The target was the NPCBM/NEW2 domain-containing protein from Akkermansia.

Target sequence: MPRLFFAYDLDGRWKEFRADVGLPFGSRGSVKFSVYLDGRKLMESPVLKDGDSIPVKTAVEGGRKLEIRVDDAGDGNAADWGIIANGMLTR

Starting minibinder: DLDEVYLEFFDMSFLKDFPGFIPHAKITLKEVSDDTIEHDVTITVTDKNGNELGRAFLDLIMKNSEKDAKKFSKIVKKTMKELAEELLNQ

All structures, and every judgment that a change strengthened, weakened or preserved binding, were computed rather than measured.

The first round combined Phe9Tyr, Ile22Asp and Pro23Phe. Binder Phe9 had rested against target Phe6, Tyr8 and Ile84, Ile22 against target Met1 and Arg3, and Pro23 against target Leu4. With these substitutions included, the binder was predicted to outbind the starting design by a wide margin, and it became the current lead. Tyr9 lay against target Ile83 and Ala85, Asp22 formed a salt bridge with target Arg3, and Phe23 made backbone hydrogen bonds with target Arg3 and Phe5. Proline lacks an amide hydrogen, so its removal plausibly extended the strand pairing, although no substitution was tested alone.

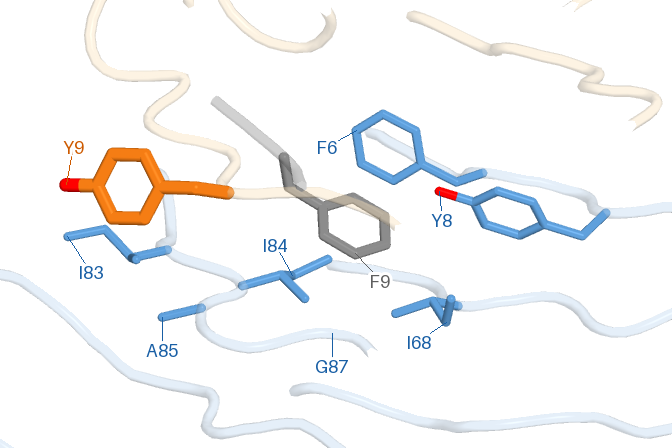
Phe9Tyr near target Phe6, Tyr8, Ile83, Ile84 and Ala85, with the old side chain gray, the new one orange and target residues blue. Dashes in these pictures mark polar contacts in a single prediction; only those that persist from model to model count as bonds in the text.

Val5Pro and Ala25Trp each altered one of the binder's first two strands. Val5 had touched target Trp14 and paired with the backbone of target Leu89, while Ala25 had touched target Phe6 and paired with target Phe5 and Ala7. In the prediction, the two changes seemed to hurt binding badly. No reliable complex emerged, perhaps because proline interrupted one strand or tryptophan crowded the other.

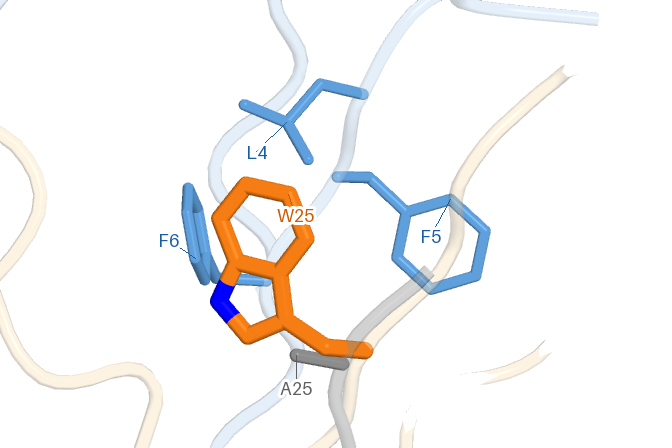
Ala25Trp overlaid on the earlier pose, beside target Leu4, Phe5 and Phe6.

Next came Glu4Ala, Leu7Arg and Phe18Arg. Binder Glu4 had contacted target Met88 and Thr90, Leu7 had nestled among target Tyr8, Phe17, Gly87, Met88 and Leu89, and Phe18 had made a backbone hydrogen bond to target Arg3. For this variant, predicted affinity fell relative to the current lead. Ala4 reached only target Met88 and Arg18 kept the backbone bond. Arg7 retained only its pairing with target Gly87, suggesting that a charged side chain suited this largely nonpolar site poorly.

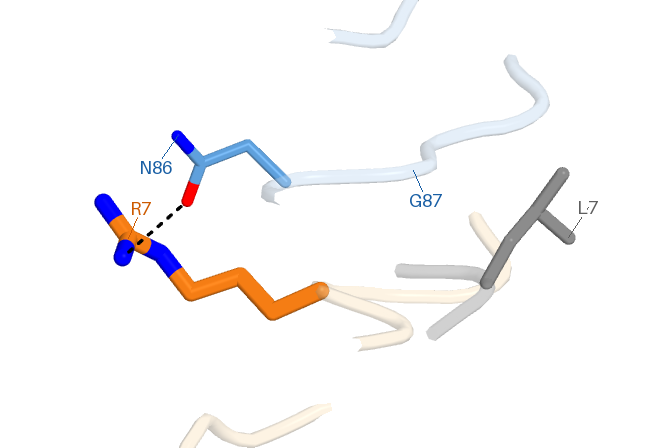
Leu7Arg near target Asn86 and Gly87, with the old binder overlaid on the new pose.

Glu4Tyr alone replaced the glutamate lying against target Met88 and Thr90. Computationally, this binder compared favorably with the current lead and took its place. Tyr4 touched the same two residues, but its broad ring probably covered them better than a charged, flexible side chain had.

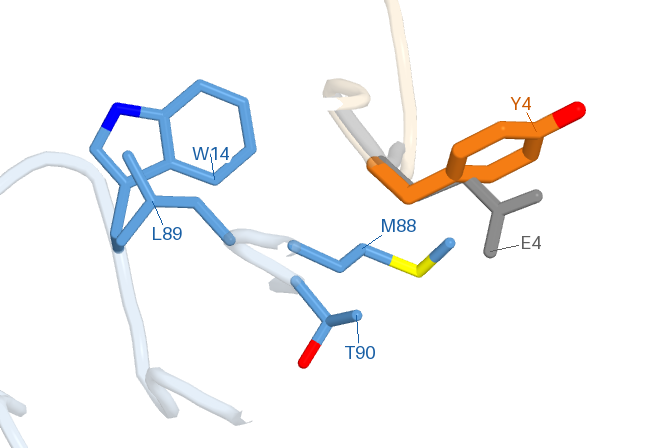
Glu4Tyr beside target Trp14, Met88, Leu89 and Thr90.

Leu7Pro and Ser13Asp changed the binder leucine in the nonpolar site and a helix residue hydrogen-bonded to the backbone of target Asp80. With both present, the binder was expected to fall far short of the current lead. Pro7 only grazed target Tyr8 and Ile84, Asp13 only grazed target Ala79 and Trp81, and nearby binder residues lost contact with target Trp14, Thr90 and Arg91. Proline probably loosened the first strand, though the aspartate may have contributed.

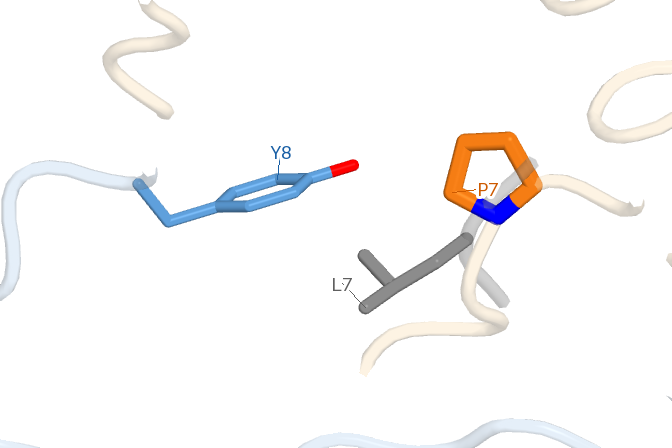
Leu7Pro near target Tyr8, with the old binder overlaid on the new pose.

The sixth round brought Tyr4Arg, Leu7Phe and Ile27Tyr. Binder Tyr4 had covered target Met88 and Thr90, Leu7 had filled its nonpolar site, and Ile27 had touched target Tyr8 while pairing with target Ala7 and Asp9. The set appeared to weaken predicted binding greatly. All three positions kept their partners and Tyr27 added target Phe6, although binder Leu29 lost target Tyr8. Two new rings may have crowded that tyrosine, but the contacts offered no clear explanation.

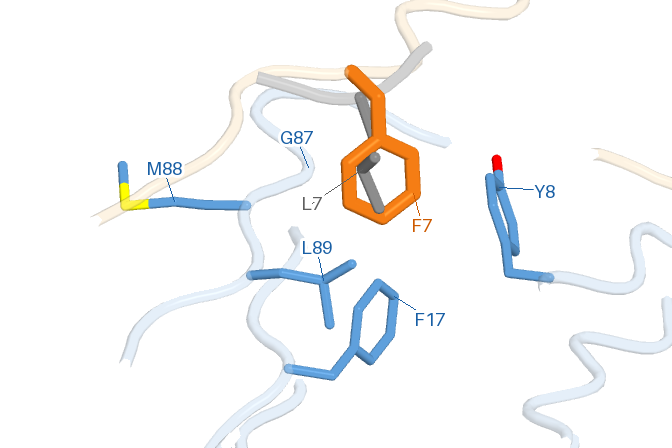
Leu7Phe among target Tyr8, Phe17, Gly87, Met88 and Leu89.

Lys26Ile replaced a second-strand lysine that only brushed target Ala7 and Asp9. Modelled affinity dropped below that of the current lead. Ile26 made similarly faint contact with target Phe5 and Ala7. Losing a positive charge near target Asp9 might have mattered, but no salt bridge had been seen there.

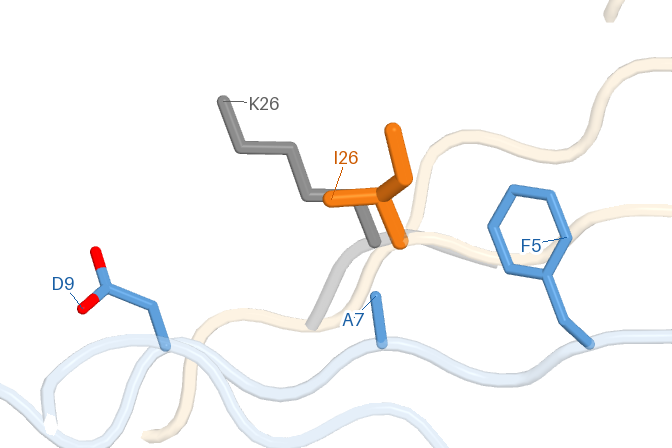
Lys26Ile near target Phe5, Ala7 and Asp9.

Ser13Asp returned alongside His39Tyr and Lys77Ile. Binder Ser13 had bonded to the backbone of target Asp80, whereas His39 and Lys77 had no lasting target contact. In the calculations, this binder compared very unfavorably with the current lead. Asp13 lost the backbone bond and placed its negative charge beside target Asp80. Repulsion was the likeliest cause, since the other two positions remained off the interface, though they could have affected the binder's fold.

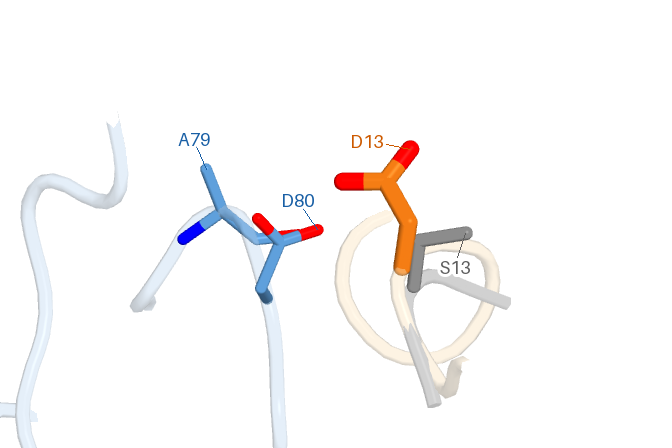
Ser13Asp beside target Ala79 and Asp80.

Met12Arg and Pro19Glu altered two binder loops. Met12 had reached into a pocket of target Leu4, Phe33, Val70, Gly82, Ile83 and Ile84 and paired with the backbone of that glycine, while Pro19 had skimmed target Arg3. Carrying both, the binder was predicted to underperform the current lead severely. Arg12 left the pocket for target Met1, Glu19 skimmed target Pro2, and binder Leu15 and Phe18 lost their bonds to target Arg3. The pocket probably could not accommodate a charge.

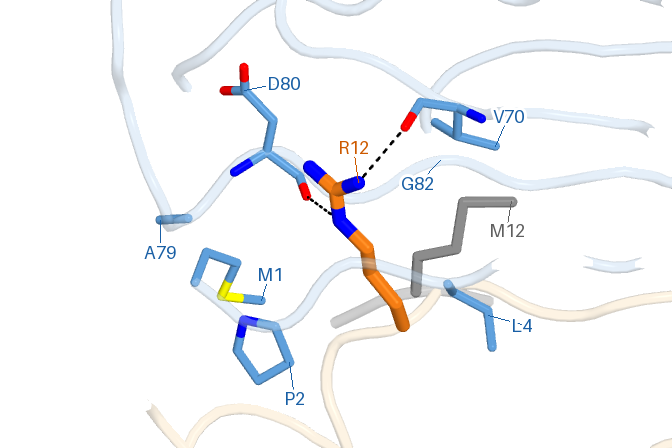
Met12Arg with target Met1, Pro2, Leu4, Val70 and Gly82.

The tenth round combined Tyr4Phe, Val5Ala and Asp11Tyr. Binder Tyr4 had lain on target Met88 and Thr90, Val5 had met target Trp14 and Leu89, and Asp11 had brushed target Gly82 and Ile83. Together they seemed to reduce computed binding. Phe4 and Ala5 kept the same partners, but the backbone bonds to target Ile84 and Gly82 moved from binder positions 10 and 12 to 9 and 11. That slip, or the smaller side chain at position 5, could have accounted for the loss.

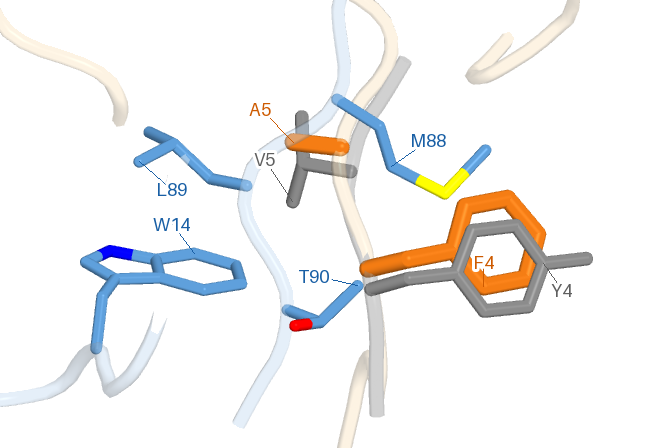
Tyr4Phe and Val5Ala near target Trp14, Met88, Leu89 and Thr90.

Met12Ala and Glu66Gln changed the binder's pocket-filling methionine and a helix residue at the fringe of target Asn86. Predicted affinity stayed about level, and the current lead was retained. Gln66 remained peripheral, while Ala12 gave up most pocket contacts but kept the backbone bond to target Gly82. Filling the pocket thus appeared less important than preserving that bond and keeping charge out.

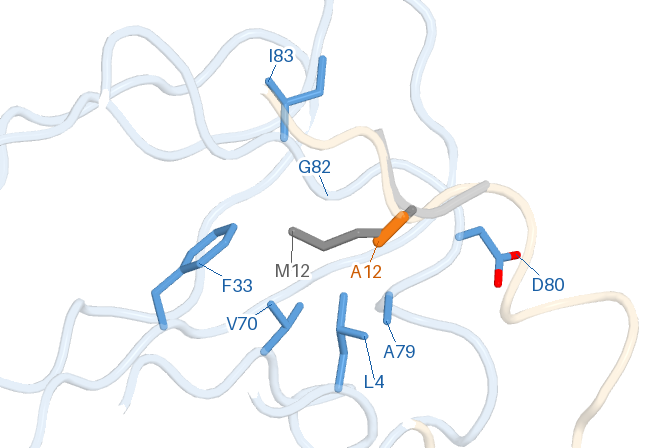
Met12Ala with target Leu4, Phe33, Val70, Gly82 and Ile83.

Phe10Ile, Ile27Tyr and Glu31Ala followed. Binder Phe10 had touched target Phe6 and paired with target Ile84, Ile27 had lain against target Tyr8, and Glu31 had formed salt bridges with target Arg13 and Arg91. Computationally, the variant bound far less favorably than the current lead. It had no dependable docked structure, so the cause was uncertain, but the tyrosine's bulk and the removal of the salt bridges were both candidates.

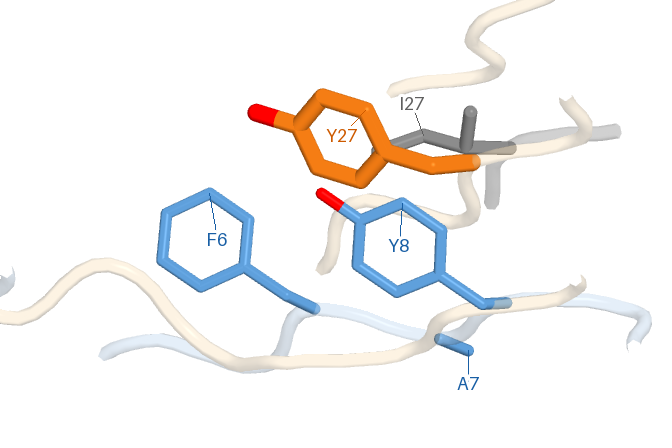
Ile27Tyr overlaid on the earlier pose, beside target Phe6, Ala7 and Tyr8.

Leu29Ile and Glu31Leu altered the binder leucine touching target Tyr8 and the glutamate bridging target Arg13 and Arg91. With these included, the binder was expected to trail the current lead. Ile29 only skimmed target Asp9 and Leu89, and Leu31 settled against target Trp14. Binder Asp3 picked up a salt bridge to target Arg91, but this apparently did not make up for the lost contacts.

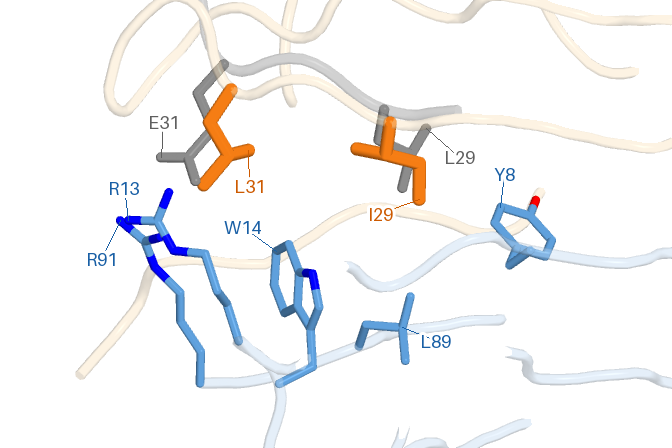
Leu29Ile and Glu31Leu among target Tyr8, Arg13, Trp14, Leu89 and Arg91.

The next round joined Tyr9His, Phe10Ile and Met12Leu. Binder Tyr9 had contacted target Ala85 and Asn86, Phe10 target Phe6 and Ile84, and Met12 the nonpolar pocket. The combination looked neutral for predicted binding and was not carried forward. His9 hydrogen-bonded to the backbone of target Asn86, while Ile10 and Leu12 preserved both backbone pairing and nonpolar contact. This tolerance made Phe10Ile an unlikely sole cause of the twelfth round's result.

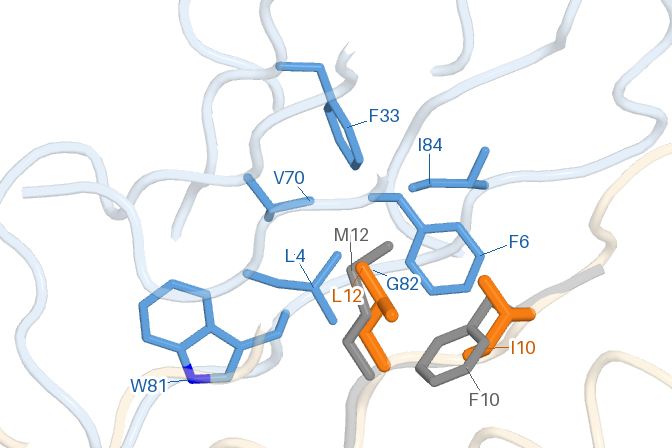
Met12Leu and Phe10Ile with target Leu4, Phe6, Val70, Trp81, Gly82 and Ile84.

Leu7Tyr, Leu15Ile and Lys26Arg were then tried together. Binder Leu7 had occupied the site between target Tyr8 and Leu89, Leu15 had touched target Arg3, Ala79 and Asp80, and Lys26 had brushed target Ala7 and Asp9. Computed affinity fell steeply relative to the current lead. Tyr7 shifted toward target Phe6 and Ile84 and paired with target Asn86 instead of Gly87. Ile15 held only target Arg3, and Arg26 approached the like charge of target Lys65. Either the displaced strand or that repulsion could have been costly.

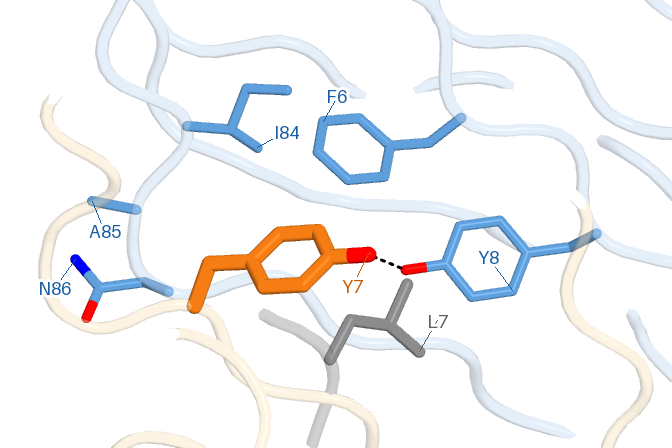
Leu7Tyr near target Phe6, Tyr8, Ile84 and Asn86, with the old binder overlaid on the new pose.

Leu15Ile was next tested alone, replacing the leucine that lay against target Arg3, Ala79 and Asp80 and made a backbone bond to that arginine. In the model, this binder bound comparably to the current lead, which stayed in place. Ile15 found other nonpolar partners in target Pro2, Leu4 and Trp81. The previous round's loss therefore probably arose at position 7 or 26.

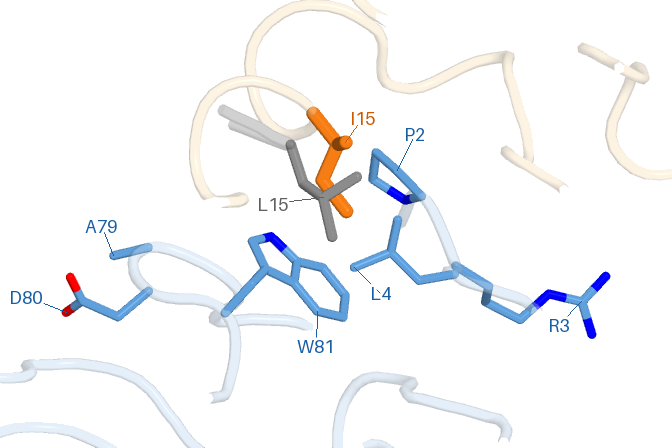
Leu15Ile among target Pro2, Arg3, Leu4, Ala79, Asp80 and Trp81.

Glu8Met came with Asp22Ile, which restored the starting residue. Binder Glu8 had made only faint contact with target Phe6, Tyr8 and Gly87, while Asp22 had formed a salt bridge with target Arg3. With both substitutions, the binder was predicted to outbind the current lead, and it replaced it. Met8 lay against target Phe6, Tyr8 and Ile84 and paired with target Gly87, and Ile22 touched target Arg3 and Phe5. The added nonpolar contact seemingly outweighed the lost salt bridge, though the two contributions could not be separated.

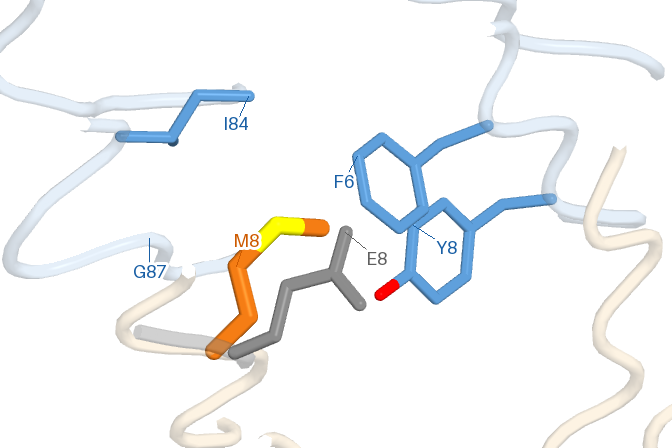
Glu8Met among target Phe6, Tyr8, Ile84 and Gly87.

Met8Phe then replaced the methionine lying against target Phe6, Tyr8 and Ile84. The change seemed to make little difference to predicted binding and was not kept. Phe8 contacted target Tyr8, Phe17, Ile84 and Gly87 and added a backbone bond to target Asn86, suggesting that either large nonpolar side chain could serve.

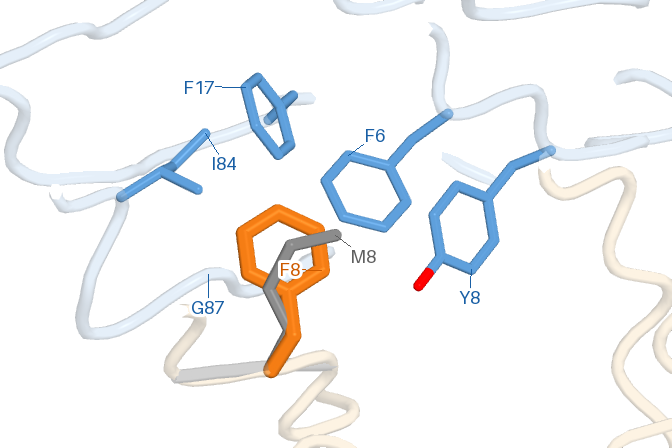
Met8Phe among target Phe6, Tyr8, Phe17, Ile84 and Gly87.

The best design overall came from the seventeenth round. It differed from the start by Glu4Tyr, Glu8Met, Phe9Tyr and Pro23Phe, had a confidently modelled interface, and was predicted to bind far better.

Final sequence: DLDYVYLMYFDMSFLKDFPGFIFHAKITLKEVSDDTIEHDVTITVTDKNGNELGRAFLDLIMKNSEKDAKKFSKIVKKTMKELAEELLNQ

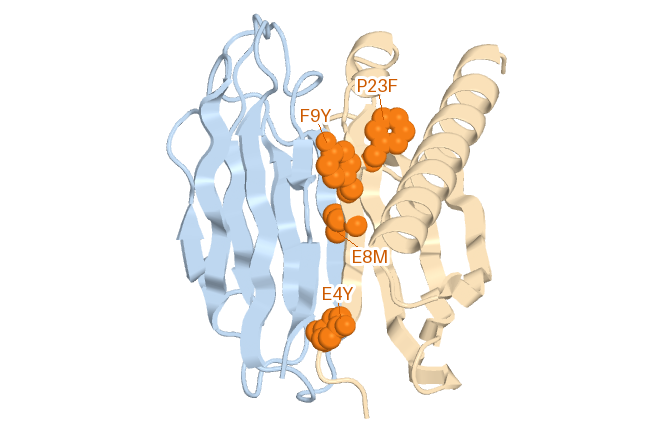
The final complex, with the target pale blue, the binder pale orange and side chains that differ from the start as orange spheres.

The predictions favored a binder that paired two strands with the target's backbone, one along target Gly82 to Arg91 and the other along target Arg3 to Asp9. On the first, they favored tyrosine at binder position 4 over target Met88 and Thr90, leucine at 7 between target Tyr8 and Leu89, and methionine or phenylalanine at 8. Nonpolar residues suited positions 10 and 12, and even alanine was tolerated at 12. On the second, the preferred design had isoleucine at 22, phenylalanine rather than proline at 23, alanine at 25, lysine at 26, isoleucine at 27, leucine at 29 and glutamate at 31 facing target Arg91.

The predictions disfavored variants with proline in the paired strands, arginine at binder position 7 or 12, aspartate at 13 beside target Asp80, or aromatic rings at 7, 25 or 27. Each of these had been tested only alongside other substitutions, so its individual cost remained an inference.